# Substitutions in a minibinder against a protein arginine phosphatase

The target is the low molecular weight protein arginine phosphatase from a Bacillota bacterium.

Target sequence: MNNQTKSREENPLKVLFVCTGNTCRSPMAQAIAEKLQSEQAQLPSIEYCSAGLAAFAGESISPLAVQVLSELDIDFSQHRAHRLTSEMLAQADLILTMTNAQRNALLELDDSQIAKTFVLNRYINAEPVDIADPFGGSEETYRQTANQLHNSIGDLLEKFKNSLAQD

Starting binder sequence: PVDKRALLLMEILRFHVEEGDVEIARAIVREFLEREREARERGEPDPELDRLVEEAVRLYAEMAR

Backbone model:
């Protein structure tokens, strides 16, 4: 008699990145997090998602974001914008906005998830707290944003490794 | 093995304790207590969860007085 509860794939932790349109900063954050996660054997299963407070669902990721991500060996060209929903907020284990203003706007619309909603750079104790909007900027502006996100997401994953490791 | 959600919840609690968010911290501690209760009701006591619950209660008690 062997009704094994074989190790089933545990539901991954869900981390939700939020910006305004979900075409620049938050999809770049998601893409970078997925890349860095795939390079880390000791991290637990974490699923990264992104959405926008005022996104037009189905809108393509910015071509410049696709380009600078490809320079990091990341193909995120198929990303389509998701509008932030109450279900996404409820299902996320951690919600990370790109700016203070975005966090405030999210909580003015729905403060039921305040305990798990943070500005990314405040959560990891990094500065500047806000990640500037590259929209309308040059390729170099997008590259600077990608580099900033790469550093911040690296620190985030290190925080996960330190806090989610078992003794 | 320790539930990774419980570990993340502990990290979130530490953040709020440091920020002085008393009401949020209390709600998180209640969540820890509920998880401990549920595990015992299933007949699946979890010593690592129990240790996290004990720590969560201690952190809250220190911030609340």
């Amino acid at each position: 008699m062997n009704n094994q509860t074989k190790s089933r794939e545990e539901n991954p932790l869900k981390v939700l990145f939020v910006c305004t349109g979900n075409t620049c900063r938050s999809p770049m954050a998601q893409a970078i997090a997925e890349k860095l996660q795939s390079e880390q054997a000791q991290l637990p299963s974490i699923e990264y998602c992104s959405a926008g407070l005022a996104a037009f669902a189905g809108e393509s990721i910015s071509p410049l974001a696709v380009q600078v991500l490809s320079e990091l060996d990341i193909d995120f060209s198929q990303h389509r914008a998701h509008r932030l929903t109450s279900e996404m907020l409820a299902q996320a284990d951690l919600i990370l906005t790109m700016t203070n203003a975005q966090r405030n706007a999210l909580l003015e619309l729905d403060d039921s998830q305040i305990a798990k909603t943070f500005v990314l750079n405040r959560y990891i104790n990094a500065e500047p707290v806000d990640i500037a909007d590259p929209f309308g900027g040059s390729e170099e502006t997008y590259r600077q944003t990608a580099n900033q996100l790469h550093n911040s997401i690296g620190d985030l994953l290190e925080k996960f490794k330190n806090s989610l490791a078992q003794d | 093995p320790v539930d990774k959600r419980a570990l993340l919840l502990m990290e979130i609690l530490r953040f709020h304790v440091e920020e002085g968010d008393v009401e949020i911290a209390r709600a998180i501690v209640r969540e820890f207590l509920e998880r401990e209760r549920e595990a015992r009701e299933r007949g699946e006591p979890d010593p690592e969860l129990d240790r996290l619950v004990e720590e969560a209660v201690r952190l809250y008690a220190e911030m609340a007085r």

Nothing here is measured: every structure and every effect on binding is a computed prediction.

## The binder's first helix

How does binding shift, if at all, when the starting binder takes p.Glu11Trp + p.His16Trp?

It is predicted to shift sharply downward. Binder Trp11 gives up glutamate's salt bridge with target Lys159 and reaches target Tyr123, which binder Phe15 stops touching. Binder Trp16 keeps histidine's contacts, a hydrogen bond to the target's Ala115 backbone and packing against its Phe118. A large ring at position 11 may crowd its neighbours, though neither substitution is tested alone.

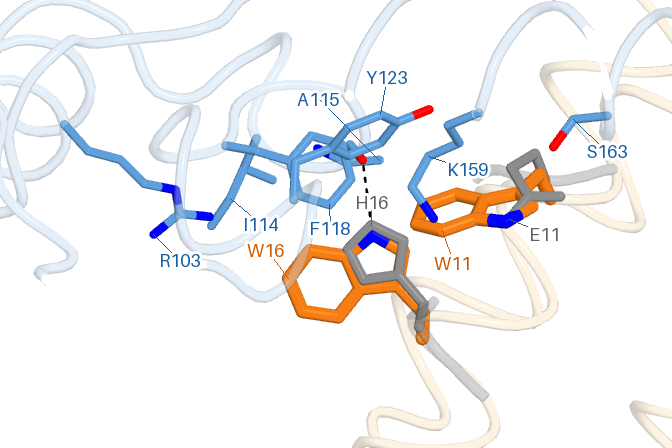
Close-up of p.Glu11Trp + p.His16Trp, with old side chains gray, new ones orange, and target residues including Ala115, Phe118, Tyr123 and Lys159 blue. The close-ups each come from a single predicted structure, whose polar contacts are dashed; some don't hold up in repeat predictions, and the text doesn't count them.

Is p.Arg5Asn + p.Ile12Lys expected to enhance or reduce affinity?

It is expected to reduce it greatly. Binder Arg5 forms a salt bridge with target Asp93 and hydrogen bonds to the backbone of target Asn11 and Pro12, whereas the short, neutral asparagine manages only a hydrogen bond to Asp93. Binder Lys12 bonds to that aspartate's backbone but brings a charge near target Phe118, where isoleucine offers a nonpolar surface. Either change could be costly.

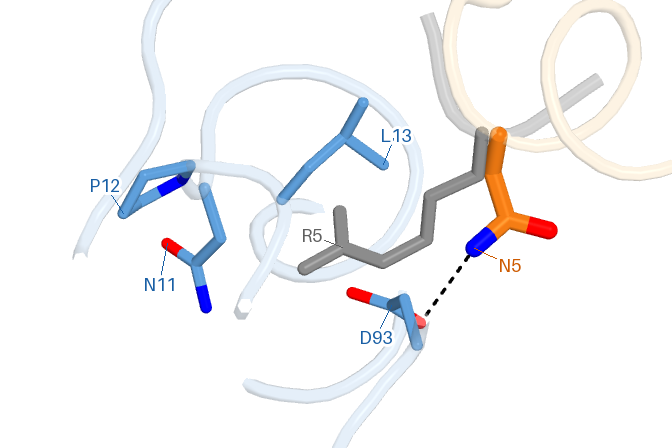
Close-up of p.Arg5Asn with target Asn11, Pro12, Leu13 and Asp93.

If the starting design acquires p.Leu7Phe + p.Glu11Trp, which way would binding move?

Far downward, the prediction suggests. Beforehand, binder Leu7 rests on target Leu164, and binder Glu11 on target Lys159 and Ser163. The variant cannot be placed reliably on the target, so there are no new contacts to explain the result.

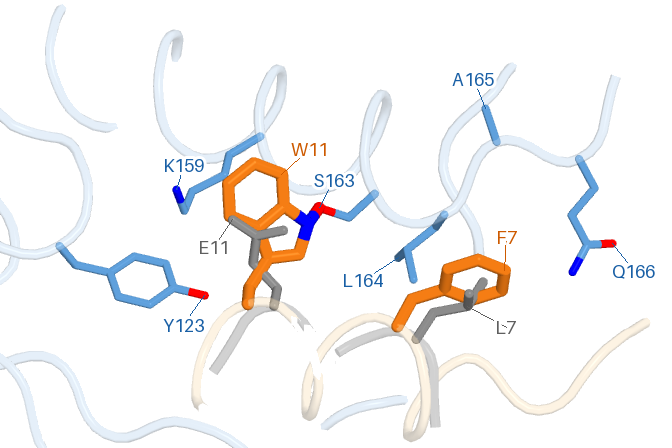
Close-up of p.Leu7Phe + p.Glu11Trp with target Tyr123, Lys159, Ser163 and Leu164.

Does binding shift with p.Val2Leu + p.Glu11Ile?

Predicted binding falls steeply. In the loop before the first helix, binder Leu2 settles against target Gln166, which valine only grazes. Binder Ile11 touches target Ser163 and Leu164 but leaves target Lys159 behind. A branched side chain may fit poorly at position 11, although its effect cannot be separated from the loop change.

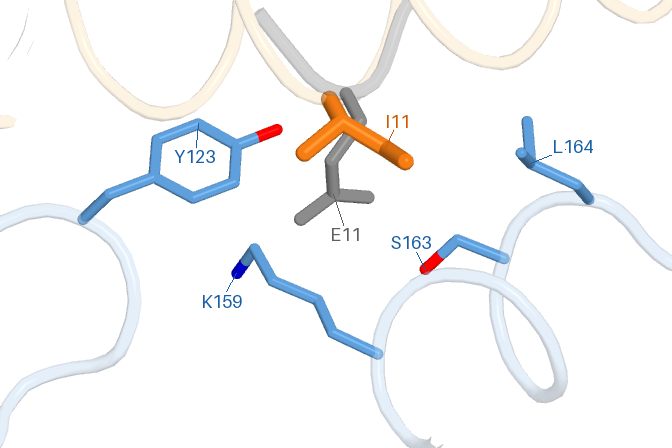
Close-up of p.Glu11Ile with target Tyr123, Lys159, Ser163 and Leu164.

Should p.Ile12Trp + p.Phe15Tyr strengthen or weaken binding?

It is expected to weaken it greatly. Binder Trp12 spreads beyond the target's Phe118 to its Asp93, Leu94, Lys116 and Tyr123, hydrogen bonding to the last. Binder Tyr15 trades packing against target Arg122 and Tyr123 for a hydrogen bond to Arg122. Meanwhile binder Lys4, Arg5 and Leu8 all lose contacts, suggesting that the added bulk disturbs the seating of the helix.

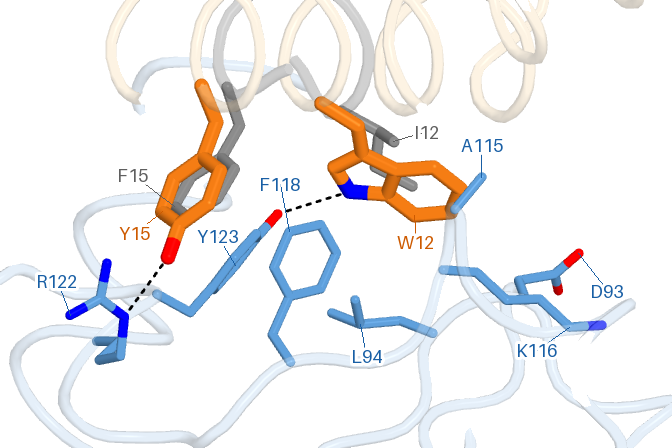
Close-up of p.Ile12Trp + p.Phe15Tyr with target Leu94, Phe118, Arg122 and Tyr123.

Suppose the starting design takes p.Lys4Pro + p.Ile12Met: where would binding go?

Upward, by prediction, and this becomes the best design so far. Binder Pro4 loses lysine's contacts with target Asn11 and Pro12 but sits against target Leu13 and Pro44. Binder Met12 keeps target Phe118 and adds target Lys116, while the backbone of binder Val2 gains a hydrogen bond to target Gln166. Proline often suits a helix's first turn, and flexible methionine adapts to uneven surfaces, so either could contribute.

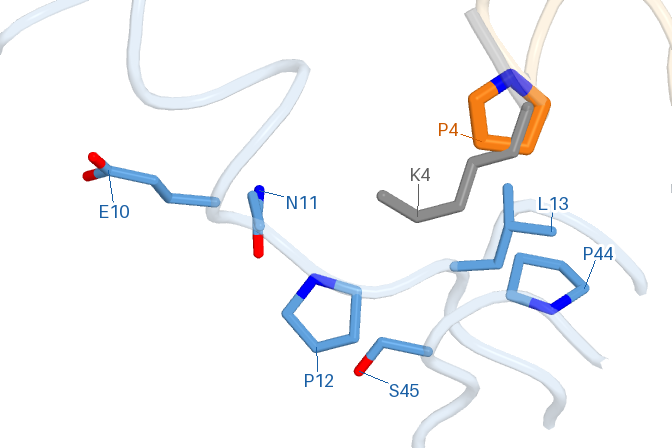
Close-up of p.Lys4Pro with target Asn11, Pro12, Leu13 and Pro44.

What shift, if any, comes from adding p.Met12Phe + p.His16Met?

Computed binding shifts downward. Binder Phe12 adds target Leu94 and Tyr123 to its partners, but binder Met16 lacks histidine's hydrogen bond to the target's Ala115 backbone, and binder Ile28 also loses touch with that alanine. The extra packing apparently fails to make up for a looser hold there.

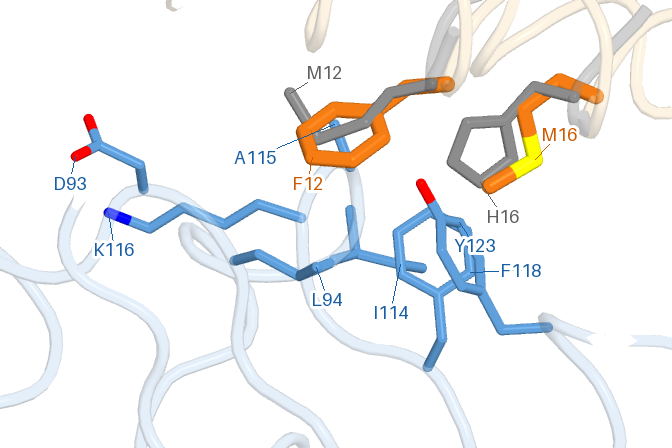
Close-up of p.Met12Phe + p.His16Met with target Leu94, Ala115, Phe118 and Tyr123.

## The binder's second helix

Is p.Glu23Arg + p.Ala27Ile likely to be affinity-enhancing or affinity-reducing?

It is expected to be enhancing, and both substitutions are carried forward. Binder position 23 makes no lasting contact before or after this step, and binder Ile27 only brushes target Ile114 and Ala115, where alanine has no regular partner. These contacts explain little, though a more favorable charge or a fuller nonpolar edge might help.

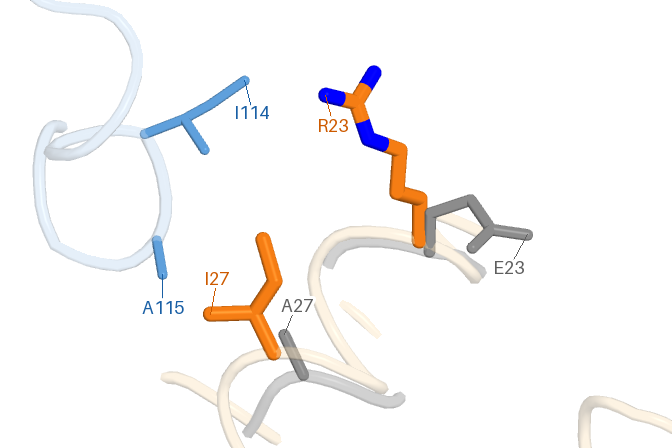
Close-up of p.Glu23Arg + p.Ala27Ile with target Ile114 and Ala115.

## Around target Asp93 and Leu164

If the best design so far acquires p.Arg5Ile + p.Glu11His, which direction would binding take?

A steep fall is predicted. Binder Ile5 still lies against target Leu13 and Asp93 but cannot supply arginine's salt bridge or its hydrogen bonds to the target backbone. Binder Glu11 by now touches only target Ser163, and histidine adds target Lys159 and a hydrogen bond to target Tyr123. The lost polar bonds are a plausible cause, as is a ring at position 11.

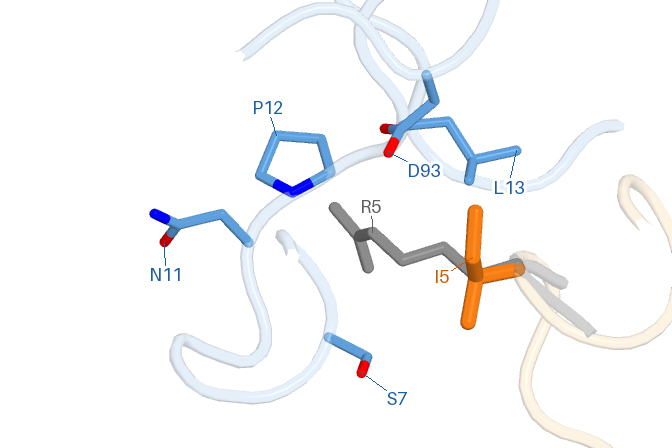
Close-up of p.Arg5Ile with target Asn11, Pro12, Leu13 and Asp93.

How does binding respond to p.Arg5Lys + p.Ile27Leu?

It is predicted to stay about the same, and the pair is not kept. Binder Lys5 preserves the salt bridge with target Asp93 and hydrogen bonds to target Asn11, though the bond to target Pro12 goes. Binder Leu27 just skims target Ile114. This suggests that positive charge at position 5 matters more than arginine's exact shape.

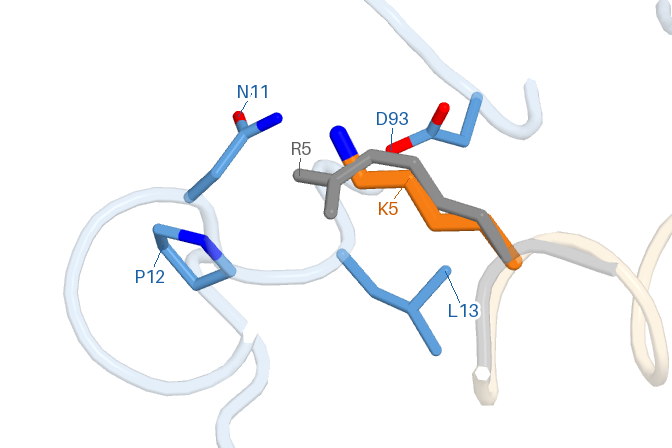
Close-up of p.Arg5Lys with target Asn11, Pro12, Leu13 and Asp93.

Would p.Leu7Pro + p.Glu44Pro be expected to raise or lower affinity?

It is expected to lower it. Binder Pro7 still meets target Leu164, and binder position 44, in a loop, has no stable contact with the target either way. The contacts do not explain the decline. Proline lacks a backbone amide hydrogen, so it may destabilize the first helix when placed this far in.

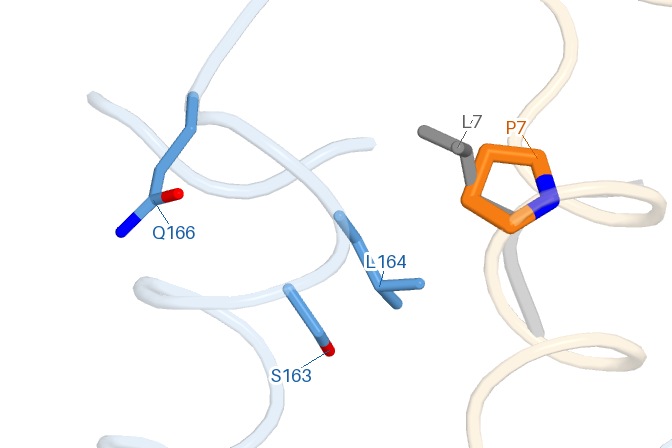
Close-up of p.Leu7Pro with target Ser163, Leu164 and Gln166.

Were the binder to take p.Arg5Tyr + p.Leu8His, where would binding head?

Far downward, according to the prediction. No trustworthy bound arrangement emerges, so only the old contacts offer clues. Tyrosine removes the charge that binder Arg5 presents to target Asp93, and histidine puts a polar ring where binder Leu8 nestles against target Asp93 and Leu94.

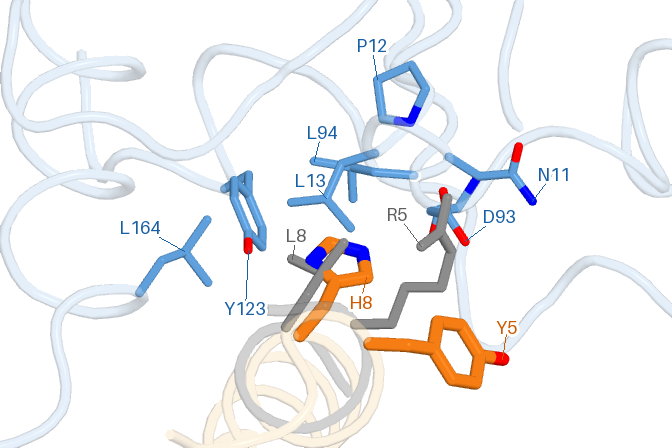
The p.Arg5Tyr + p.Leu8His variant overlaid on the earlier design's pose, with target Asn11, Leu13, Asp93 and Leu94.

Which way, if any, does binding shift with p.Arg5Trp + p.Phe15Thr?

Modelled binding shifts downward. Binder Trp5 covers target Leu13 and Asp93 without arginine's polar bonds. The small binder Thr15 retains target Phe118 but no longer reaches target Arg122 or Tyr123. New packing by binder Leu8, Met12 and Ile27 seems insufficient to offset these losses.

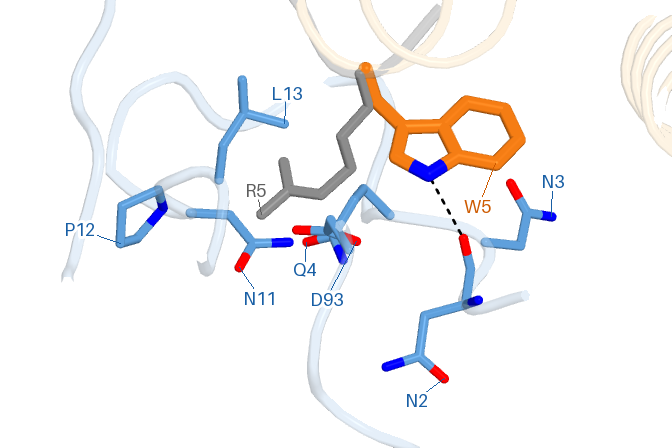
Close-up of p.Arg5Trp with target Asn11, Pro12, Leu13 and Asp93.

Is p.Arg5Met + p.Leu8Thr expected to help or hurt affinity?

It is expected to hurt it badly. The variant's position on the target is too uncertain for contacts to be read. Methionine offers binder position 5 length without a charge for target Asp93, while threonine at position 8 is shorter and less helix-friendly than leucine and may fall short of target Leu94.

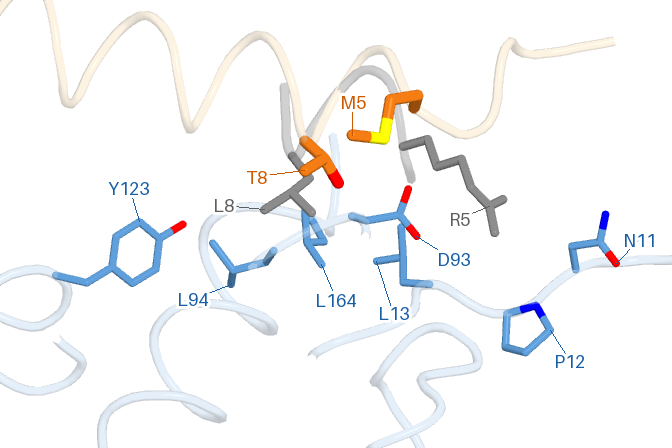
The p.Arg5Met + p.Leu8Thr variant overlaid on the earlier design's pose, with target Asn11, Leu13, Asp93 and Leu94.

## The edges near target Ala115 and Ser163

If the best design so far picks up p.Glu11Ala + p.Ile24Ser, how would binding move?

It is predicted to move upward, and both substitutions are kept. Binder Ala11 only grazes target Tyr123 and Ser163, and binder Ser24, on the second helix, keeps target Ala115 while releasing target Ile114. Elsewhere, binder Met12 gains target Leu94, binder His16 packs against target Ala115, and binder Arg23 forms a salt bridge with target Asp111. Smaller side chains may let their neighbours settle closer, though neither substitution can be credited alone.

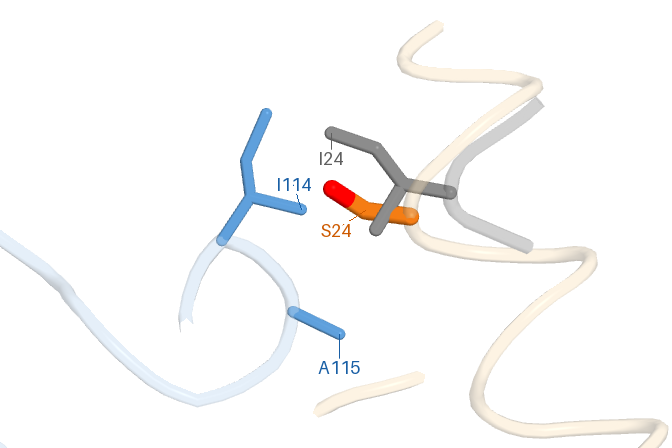
Close-up of p.Ile24Ser with target Ile114 and Ala115.

What does p.Leu7Phe + p.Leu8Ile do to binding?

It shifts predicted binding downward. Binder Phe7 keeps target Leu164 and adds target Gln166, while binder Ile8 leaves the target's Asp93 and Leu94 for its Leu13 and Phe160. Both positions remain hydrophobic, so side-chain shape probably matters at one or both.

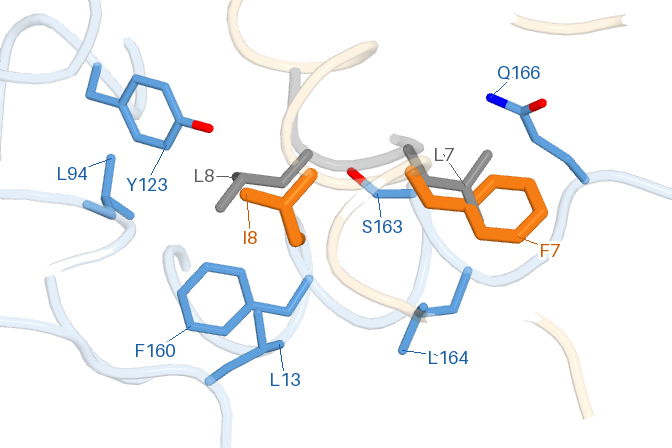
Close-up of p.Leu7Phe + p.Leu8Ile with target Leu13, Leu94, Phe160 and Leu164.

Should p.Leu7Lys + p.Leu9Tyr enhance or reduce affinity?

It is expected to reduce it. Binder Lys7 keeps target Leu164, adding target Ser163 and a hydrogen bond to the target's Ala165 backbone. Binder Tyr9 makes glancing contact with target Asp93, where leucine has no steady partner. Binder Pro4, however, loses target Leu13, and that nonpolar contact may be worth more than the additions.

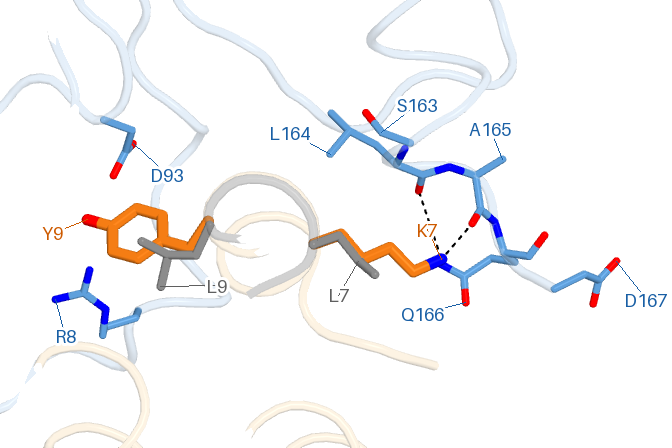
Close-up of p.Leu7Lys + p.Leu9Tyr with target Asp93, Ser163, Leu164 and Ala165.

## The whole interface

The best design overall carries p.Lys4Pro + p.Glu11Ala + p.Ile12Met + p.Glu23Arg + p.Ile24Ser + p.Ala27Ile. It is predicted to bind far better than the starting design, and its interface is modelled with confidence.

Final binder sequence: PVDPRALLLMAMLRFHVEEGDVRSARIIVREFLEREREARERGEPDPELDRLVEEAVRLYAEMAR

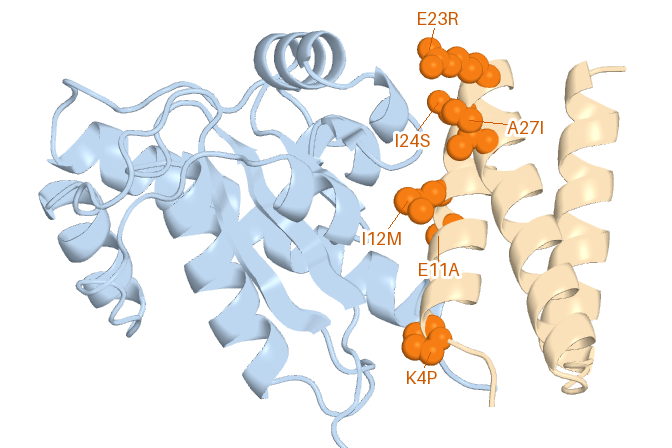
The whole final complex, with the target pale blue, the binder pale orange, and side chains that differ from the start as orange spheres.

What does this target want from a binder?

Because every step pairs two substitutions, preferences at single positions are inferences. The predictions favor a first helix anchored by a long, positive side chain at position 5, arginine or lysine, facing target Asp93. They also favor a nonpolar stripe along that helix: binder Pro4 against target Leu13 and Pro44, binder Leu7 against target Leu164, binder Leu8 against target Leu94, and the binder's flexible Met12 and aromatic Phe15 around target Phe118. Binder His16 adds a hydrogen bond to the target's Ala115 backbone.

At the edges, they favor small residues at binder positions 11 and 24, with the binder's Ser24, Ile27 and Ile28 gathered around target Ala115. Salt bridges join binder Glu19 to target Arg122 and binder Arg23 to target Asp111.

They disfavor designs with a neutral residue at binder position 5, a ring or isoleucine at 11, an aromatic residue or lysine at 12, or any of the tested replacements for binder Leu7, Leu8, Phe15 and His16. A larger side chain that touches more of the target often accompanies weaker predicted binding, so what its neighbours lose deserves as much attention as what it gains.